Designing a nanobody against a probable phosphoglycerate mutase

The target is a probable phosphoglycerate mutase from Agromyces: MRLVRHGQTDWNAQGLIQGRQDIPLNDVGREQASEAAGRLVGLRYSAVVSSPLSRAAETARIIAAELGLASVEFEADLVEQELGAAEGTPWAELAEAFPGGAIPGIEPHARLIERAAAALERIGRLHDPGNVVVVSHGALINAITAHAARTRDQRPGPVANGSISEIEVLDGRIELVPELIAGSS

The starting nanobody, numbered sequentially along its chain: DVQLVESGGGSVQAGGSLRLSCAASGRTGSLWVMAWFRQAPGKEREFVVAIPRDSGITSYADSVKGRFTISVDNAKDTVYLQMNSLKPEDTAVYYCAASESIIPFEEFMQYWGLGTQVTVSS

Computed backbone of the complex, before any changes:
Amino acid sequence: MRLVRHGQTDWNAQGLIQGRQDIPLNDVGREQASEAAGRLVGLRYSAVVSSPLSRAAETARIIAAELGLASVEFEADLVEQELGAAEGTPWAELAEAFPGGAIPGIEPHARLIERAAAALERIGRLHDPGNVVVVSHGALINAITAHAARTRDQRPGPVANGSISEIEVLDGRIELVPELIAGSS
Amino acid sequence: DVQLVESGGGSVQAGGSLRLSCAASGRTGSLWVMAWFRQAPGKEREFVVAIPRDSGITSYADSVKGRFTISVDNAKDTVYLQMNSLKPEDTAVYYCAASESIIPFEEFMQYWGLGTQVTVSS
Repeated sequence: MRLVRHGQTDWNAQGLIQGRQDIPLNDVGREQASEAAGRLVGLRYSAVVSSPLSRAAETARIIAAELGLASVEFEADLVEQELGAAEGTPWAELAEAFPGGAIPGIEPHARLIERAAAALERIGRLHDPGNVVVVSHGALINAITAHAARTRDQRPGPVANGSISEIEVLDGRIELVPELIAGSS
Repeated sequence: DVQLVESGGGSVQAGGSLRLSCAASGRTGSLWVMAWFRQAPGKEREFVVAIPRDSGITSYADSVKGRFTISVDNAKDTVYLQMNSLKPEDTAVYYCAASESIIPFEEFMQYWGLGTQVTVSS
């Protein structure tokens, strides 16, 4: 399956923490979604599955339309890490805003991995043997690719807006596909 | 499975400059934030600067703003700290830290270097 981080929002461009806040794509983000669809060409996909947050859903709809798929499926467990009281705070100001080093309502990293893995396993089973595009968020994709890399001595790539990571779901395991073609410098 | 190695520490006169490096090795691709912390003798460790590897947006402690500049070379998995206009108060052991989380707090740092000494004489 192909994991896609949603396109840019105005909060990404301003460096604001988003989490569960429902911030829409900006114009750059829509262009990034179209560019991601162009990089997905060359395979047949059985589904596009997305986080229900509007930035992911719009990215997924653009991709589905450009790949010739009729609709987008939604999976609630693909939503971004809940960042609680930090949501809406400029990243550069987090240390000043939370001097005690605690963020009320933040989702624990272990919970993020657990729900991400379970969601990807469900999606993989539902669409086996097809190829699936999965649209989600930076923290979720980074956490699950890092988790997968630890089981198989691999190096995950960075997760930028509109980036694509390739994974396989095999017998309840999530594995990175080696980055042979990306050649991204 | 991630190792951080600092270099570039040393002694300098007040008003001088130093450039610290932190080379990351191992499974570094999941690292999202890289940061510098420092600890002066008899003090608690304090935040200096952090940078997310996927953007140019940086966070500086007020005490170093305008004097210190962080940068990252993702091709080499290396972060740099350019320290200008150094003061005796900047004397400390400087630690590189890294996290898979976007949150740049000490409590979120998963990996730490052993530190490099910076000494600023008046």

All structures here are computer models, and every outcome is a prediction drawn from them rather than a measurement.

What happens with glutamate in place of the nanobody's Arg27? This CDR1 arginine forms a salt bridge with target Asp153 and a hydrogen bond to the Ala149 backbone.

Result: The candidate scores far below the starting design. Glutamate finds no lasting partner, probably because it cannot donate that hydrogen bond and is repelled by Asp153.

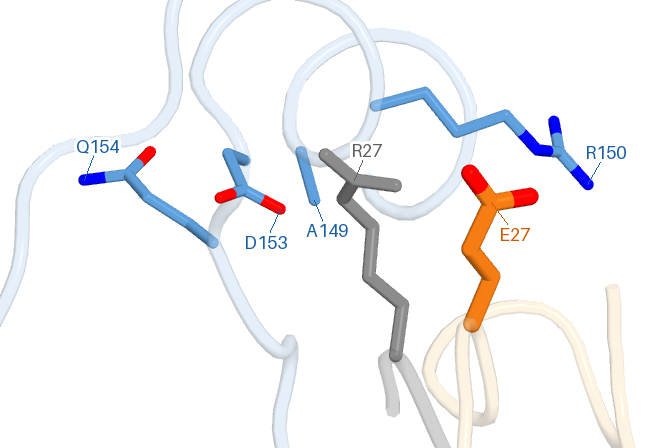
Glutamate in place of Arg27 near target Ala149 and Asp153, with the old side chain gray, the new orange and target residues blue. These views use one predicted model apiece and draw its polar contacts as dashes; a bond that most other predictions lack is treated as absent in the text.

How about histidine in place of Phe108, a CDR3 residue resting against target Ile106?

Result: This mutation is predicted to be deleterious. Histidine only grazes target Gly101 and Ile106, suggesting that a smaller, more polar ring suits this hydrophobic spot less well.

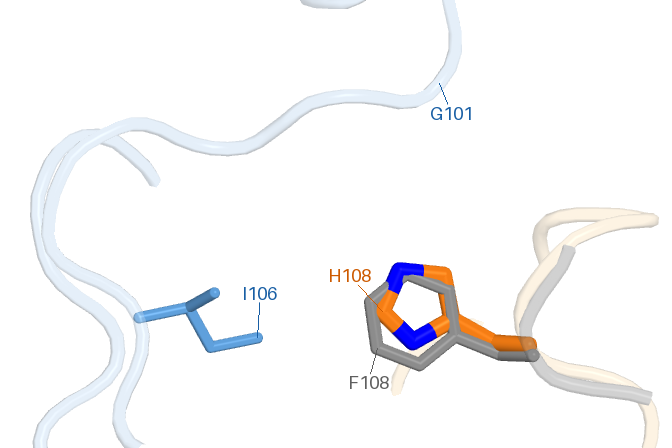
Histidine in place of Phe108, with target Gly101 and Ile106.

In CDR2, Ser59 lies against target Trp91 and Ala92 and hydrogen-bonds to the Ala92 backbone. What does asparagine do in its place?

Result: It is expected to hurt. The packing survives, but the hydrogen bond moves to the Trp91 backbone. Serine's short hydroxyl side chain may fit this loop better.

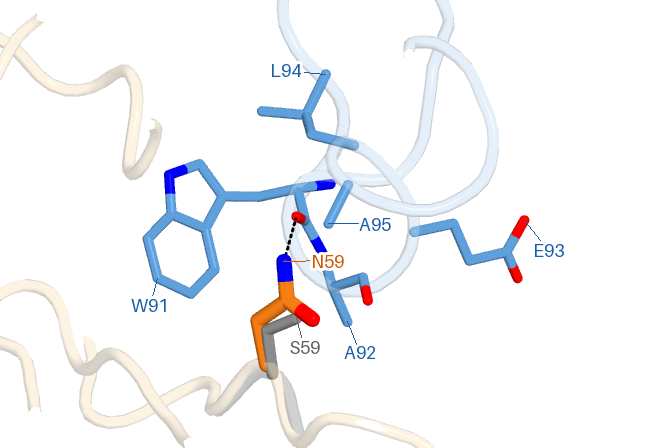
Asparagine in place of Ser59, beside target Trp91 and Ala92.

What of phenylalanine in place of Ser30? This CDR1 serine touches target Ala146, and its backbone hydrogen-bonds to Asn142.

Result: The mutation is predicted to stabilize the complex, and this candidate becomes the working design. The backbone bond stays, while the ring meets target Thr145, Ala146, Ala149, Arg155 and Leu176, apparently covering a largely nonpolar patch that serine left open. The nanobody's Gly26 also gains a backbone hydrogen bond to target Gln154.

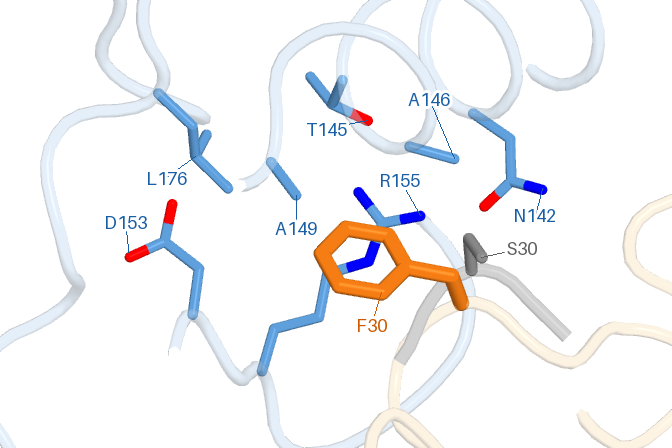
Phenylalanine in place of Ser30, among target Thr145, Ala146, Ala149, Arg155 and Leu176.

Pro52 in CDR2 sits against target Trp91. How does glutamine fare there?

Result: It scores above the working design and is carried forward. Glutamine touches the same tryptophan, now joined by the nanobody's Ile57. Elsewhere, Glu100 gains contact with target Ala146 and Phe105 loses target Ala95. Removing proline may let CDR2 settle differently, though the contacts give no clear explanation.

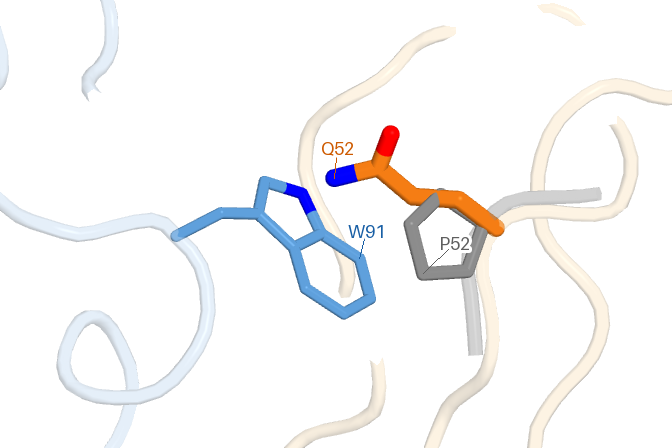
Glutamine in place of Pro52, against target Trp91.

What follows from isoleucine in place of Gly29, whose backbone in CDR1 hydrogen-bonds to target Arg155?

Result: The complex is predicted to be strongly destabilized. Isoleucine contacts target Arg155 and Pro156, but the hydrogen bond disappears, and the nanobody's Arg27 and Phe30 both lose contacts. The loop may need glycine's small size or backbone freedom.

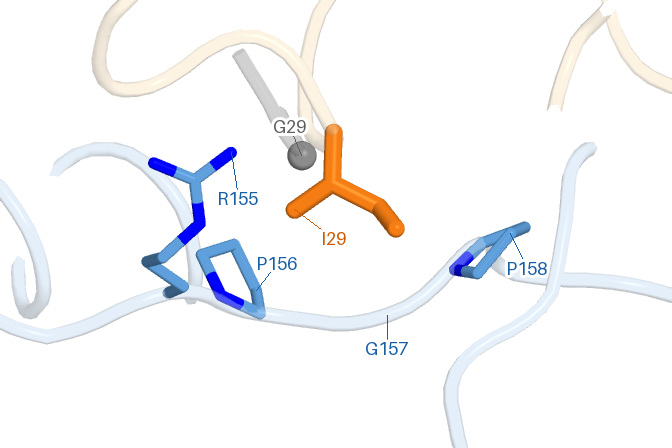
Isoleucine in place of Gly29, near target Arg155 and Pro156.

Now consider tryptophan in place of Phe30, the ring lying across the target's Thr145, Ala146 and Ala149 patch. What changes?

Result: The mutation is predicted to be neutral, so phenylalanine stays. Tryptophan keeps those contacts, reaches target Asp153 and Gln154, and hydrogen-bonds to Thr145, while the nanobody's Glu100 loses target Ala146. More contacts need not mean a better design; phenylalanine may already cover what matters.

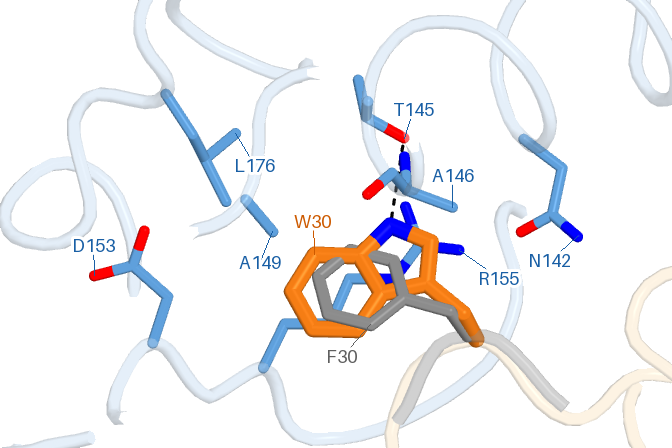
Tryptophan in place of Phe30, with target Thr145, Ala146, Ala149 and Asp153.

What if serines replace both Gly29 and Phe30, which respectively bond to target Arg155 and cover the neighboring patch?

Result: The pair scores below the working design. Ser29 merely brushes the target, and Ser30 keeps only Ala146 and its backbone bond to Asn142. The earlier comparison at position 30 suggests that losing the ring contributes, but Ser29's share is unknown.

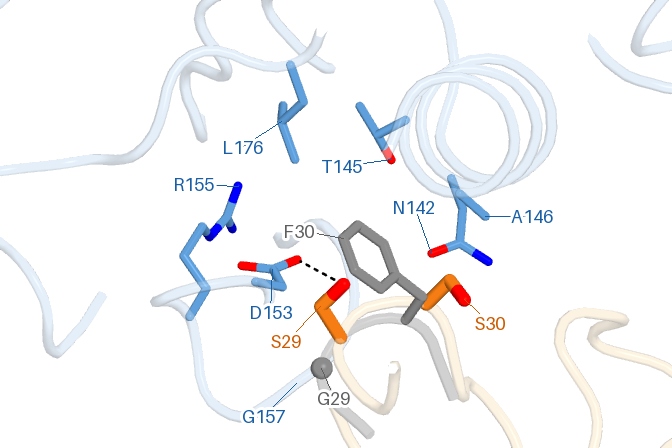
Serines in place of Gly29 and Phe30, near target Asn142, Ala146 and Arg155.

How would arginine do in place of Phe30, whose contacts run from target Thr145 to Leu176?

Result: It is expected to hurt badly. Arginine touches only Ala146 and loses the backbone bond to Asn142, while the nanobody's Arg27 and Gly29 lose hydrogen bonds too. A flexible, charged chain seems a poor match for this patch.

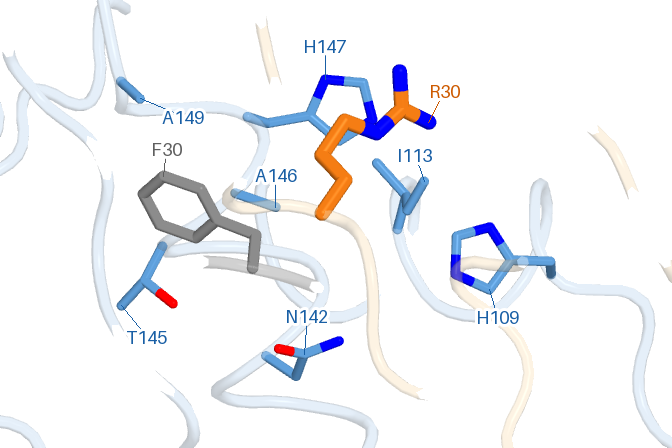
Arginine in place of Phe30, with target Asn142, Thr145 and Ala146.

Take aspartate in place of Ser59, the partner of target Trp91 and Ala92, together with tyrosine in place of Phe105, a CDR3 ring contacting target Leu94, Phe98, Gly101 and Ile103. What is the effect?

Result: Together they are predicted to be strongly deleterious. Asp59 trades the Ala92 backbone bond for one to Ala95, and Tyr105 adds bonds to the Leu94 and Phe98 backbones. Gly29 loses its bond to target Arg155. Burying polar groups may cost more than the new bonds repay, but neither mutation can be blamed alone.

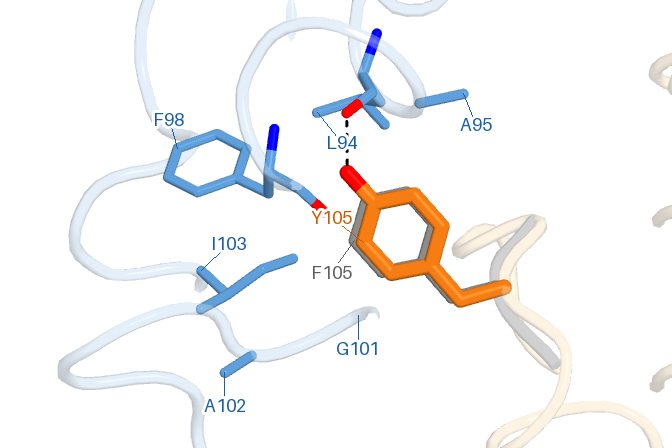
Tyrosine in place of Phe105, among target Leu94, Phe98, Gly101 and Ile103.

What about tyrosine in place of Ser59 alone, where the hydroxyl bonds to target Ala92?

Result: This candidate falls far below the working design. The ring contacts target Trp91, Ala92 and Ala95 without a hydrogen bond. The nanobody's Phe47 and Pro104 lose packing nearby, hinting at crowding. All three replacements for Ser59 give up the Ala92 bond.

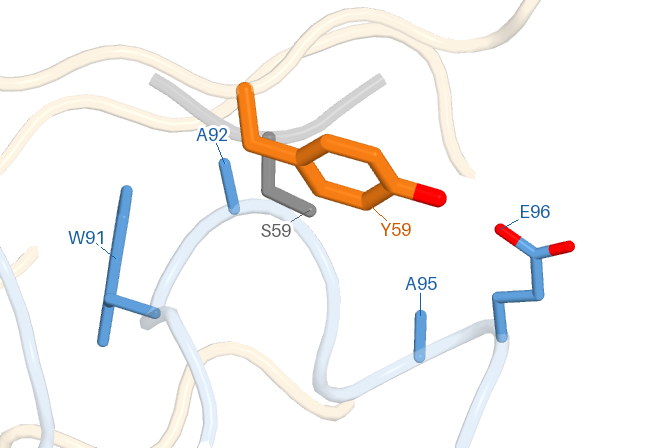
Tyrosine in place of Ser59, beside target Trp91, Ala92 and Ala95.

Suppose tyrosine replaces Phe30 on the target's Ala146 patch, and serine replaces Asp54, a CDR2 residue that touches target Pro158 and forms a salt bridge with Arg5. Which way does the prediction move?

Result: The combination is predicted to destabilize the complex. Tyr30 reproduces phenylalanine's contacts, while Ser54 keeps Pro158 but loses the salt bridge. That loss is a plausible cause, although tyrosine's added hydroxyl could also matter.

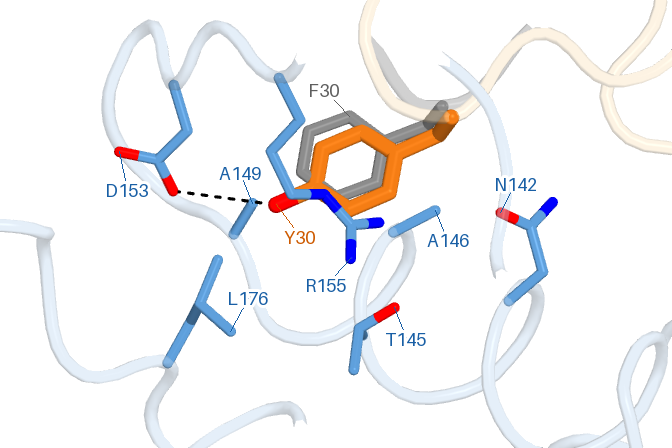
Tyrosine in place of Phe30, with target Thr145, Ala146, Ala149 and Leu176.

Pro104 in CDR3 nestles against target Trp91 and Leu94. What does valine do in its place?

Result: Valine is expected to hurt. It keeps Trp91 but loses Leu94, so proline's ring probably supplies both a closer fit and a useful restraint on the loop.

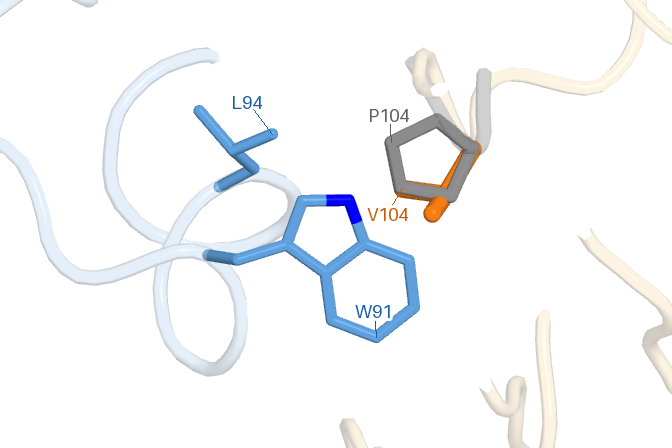
Valine in place of Pro104, with target Trp91 and Leu94.

How does the design respond to isoleucine in place of Phe30, on the target's Ala146 patch, plus lysine in place of Arg53, which touches target Pro158 from CDR2?

Result: The candidate scores below the working design. Ile30 keeps its backbone bond but packs against only Ala146 and Pro156, and Lys53 has no persistent contact. Reduced coverage at either position could be responsible.

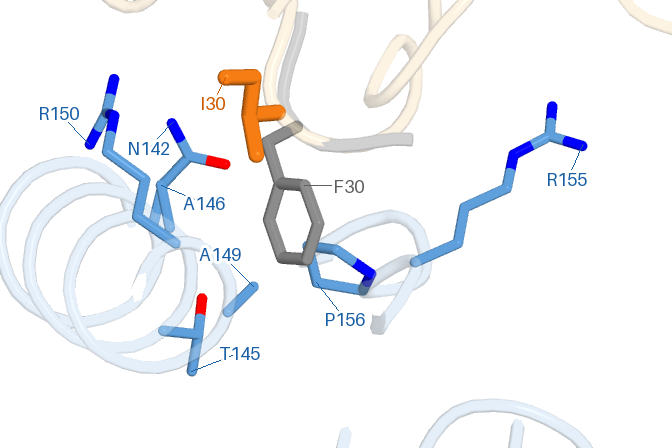
Isoleucine in place of Phe30, near target Asn142, Ala146 and Pro156.

In CDR3, Ser101 has no stable partner and Gln110 only skims target His109. What comes of glycine in place of Ser101 with histidine in place of Gln110?

Result: The pair is predicted to be beneficial, and both mutations enter the working design. His110 packs against target His109, which the new glycine lightly touches. The nanobody's Ile57, Ile102 and Phe105 gain contacts with target Ala92, Leu83 and Ala95, respectively. Ring packing and a more adaptable loop may each help, but their effects cannot be separated.

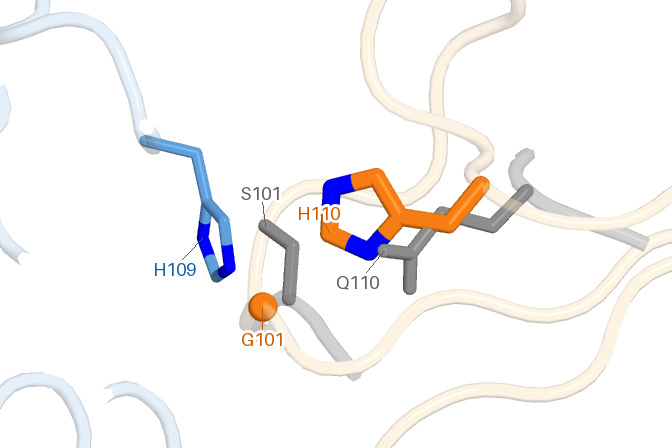
Glycine in place of Ser101 and histidine in place of Gln110, beside target His109.

And leucine in place of Arg27, which now hydrogen-bonds to the backbones of target Ala146 and Ala149 and rests on Thr151?

Result: The mutation is predicted to be deleterious. Leucine only brushes target Asp153 and Gln154, and the nanobody's Phe30 shifts off its patch toward target Gly157 and Pro158. Like glutamate, leucine lacks side-chain hydrogen-bond donors, which probably anchor CDR1.

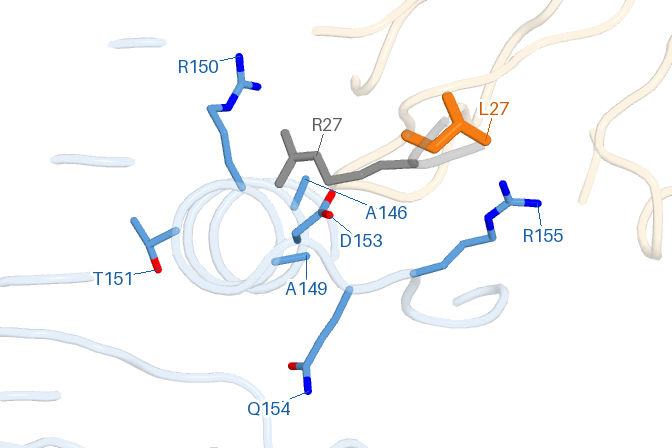
Leucine in place of Arg27, with target Ala146, Ala149, Thr151 and Asp153.

The best design overall carries Phe30, Gln52, Gly101 and His110. It scores far above the start, and its interface is modeled with confidence: DVQLVESGGGSVQAGGSLRLSCAASGRTGFLWVMAWFRQAPGKEREFVVAIQRDSGITSYADSVKGRFTISVDNAKDTVYLQMNSLKPEDTAVYYCAASEGIIPFEEFMHYWGLGTQVTVSS

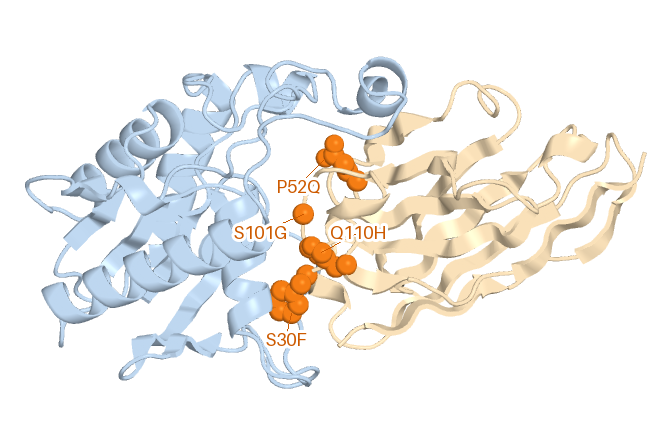
The final complex, with the target pale blue, the nanobody pale orange and side chains that differ from the start as orange spheres.

What does this target want from a binder? In CDR1, the predictions favor arginine at 27 to bond with the target backbone, glycine at 29 beside target Arg155, and phenylalanine or tryptophan at 30 over the Ala146 patch. Around target Trp91, they favor glutamine over proline at 52 and a small serine at 59, bonded to target Ala92. In CDR3, they favor nonpolar packing from Pro104, Phe105 and Phe108 against the target's Leu94 to Ile106 stretch, though Phe105 is never varied alone. They also favor glycine at 101 paired with histidine at 110, near target His109.

They disfavor glutamate or leucine at 27, bulk at 29 or 59, arginine at 30, and histidine at 108. Added contacts generally count for little when the existing hydrogen bonds to the backbone are lost.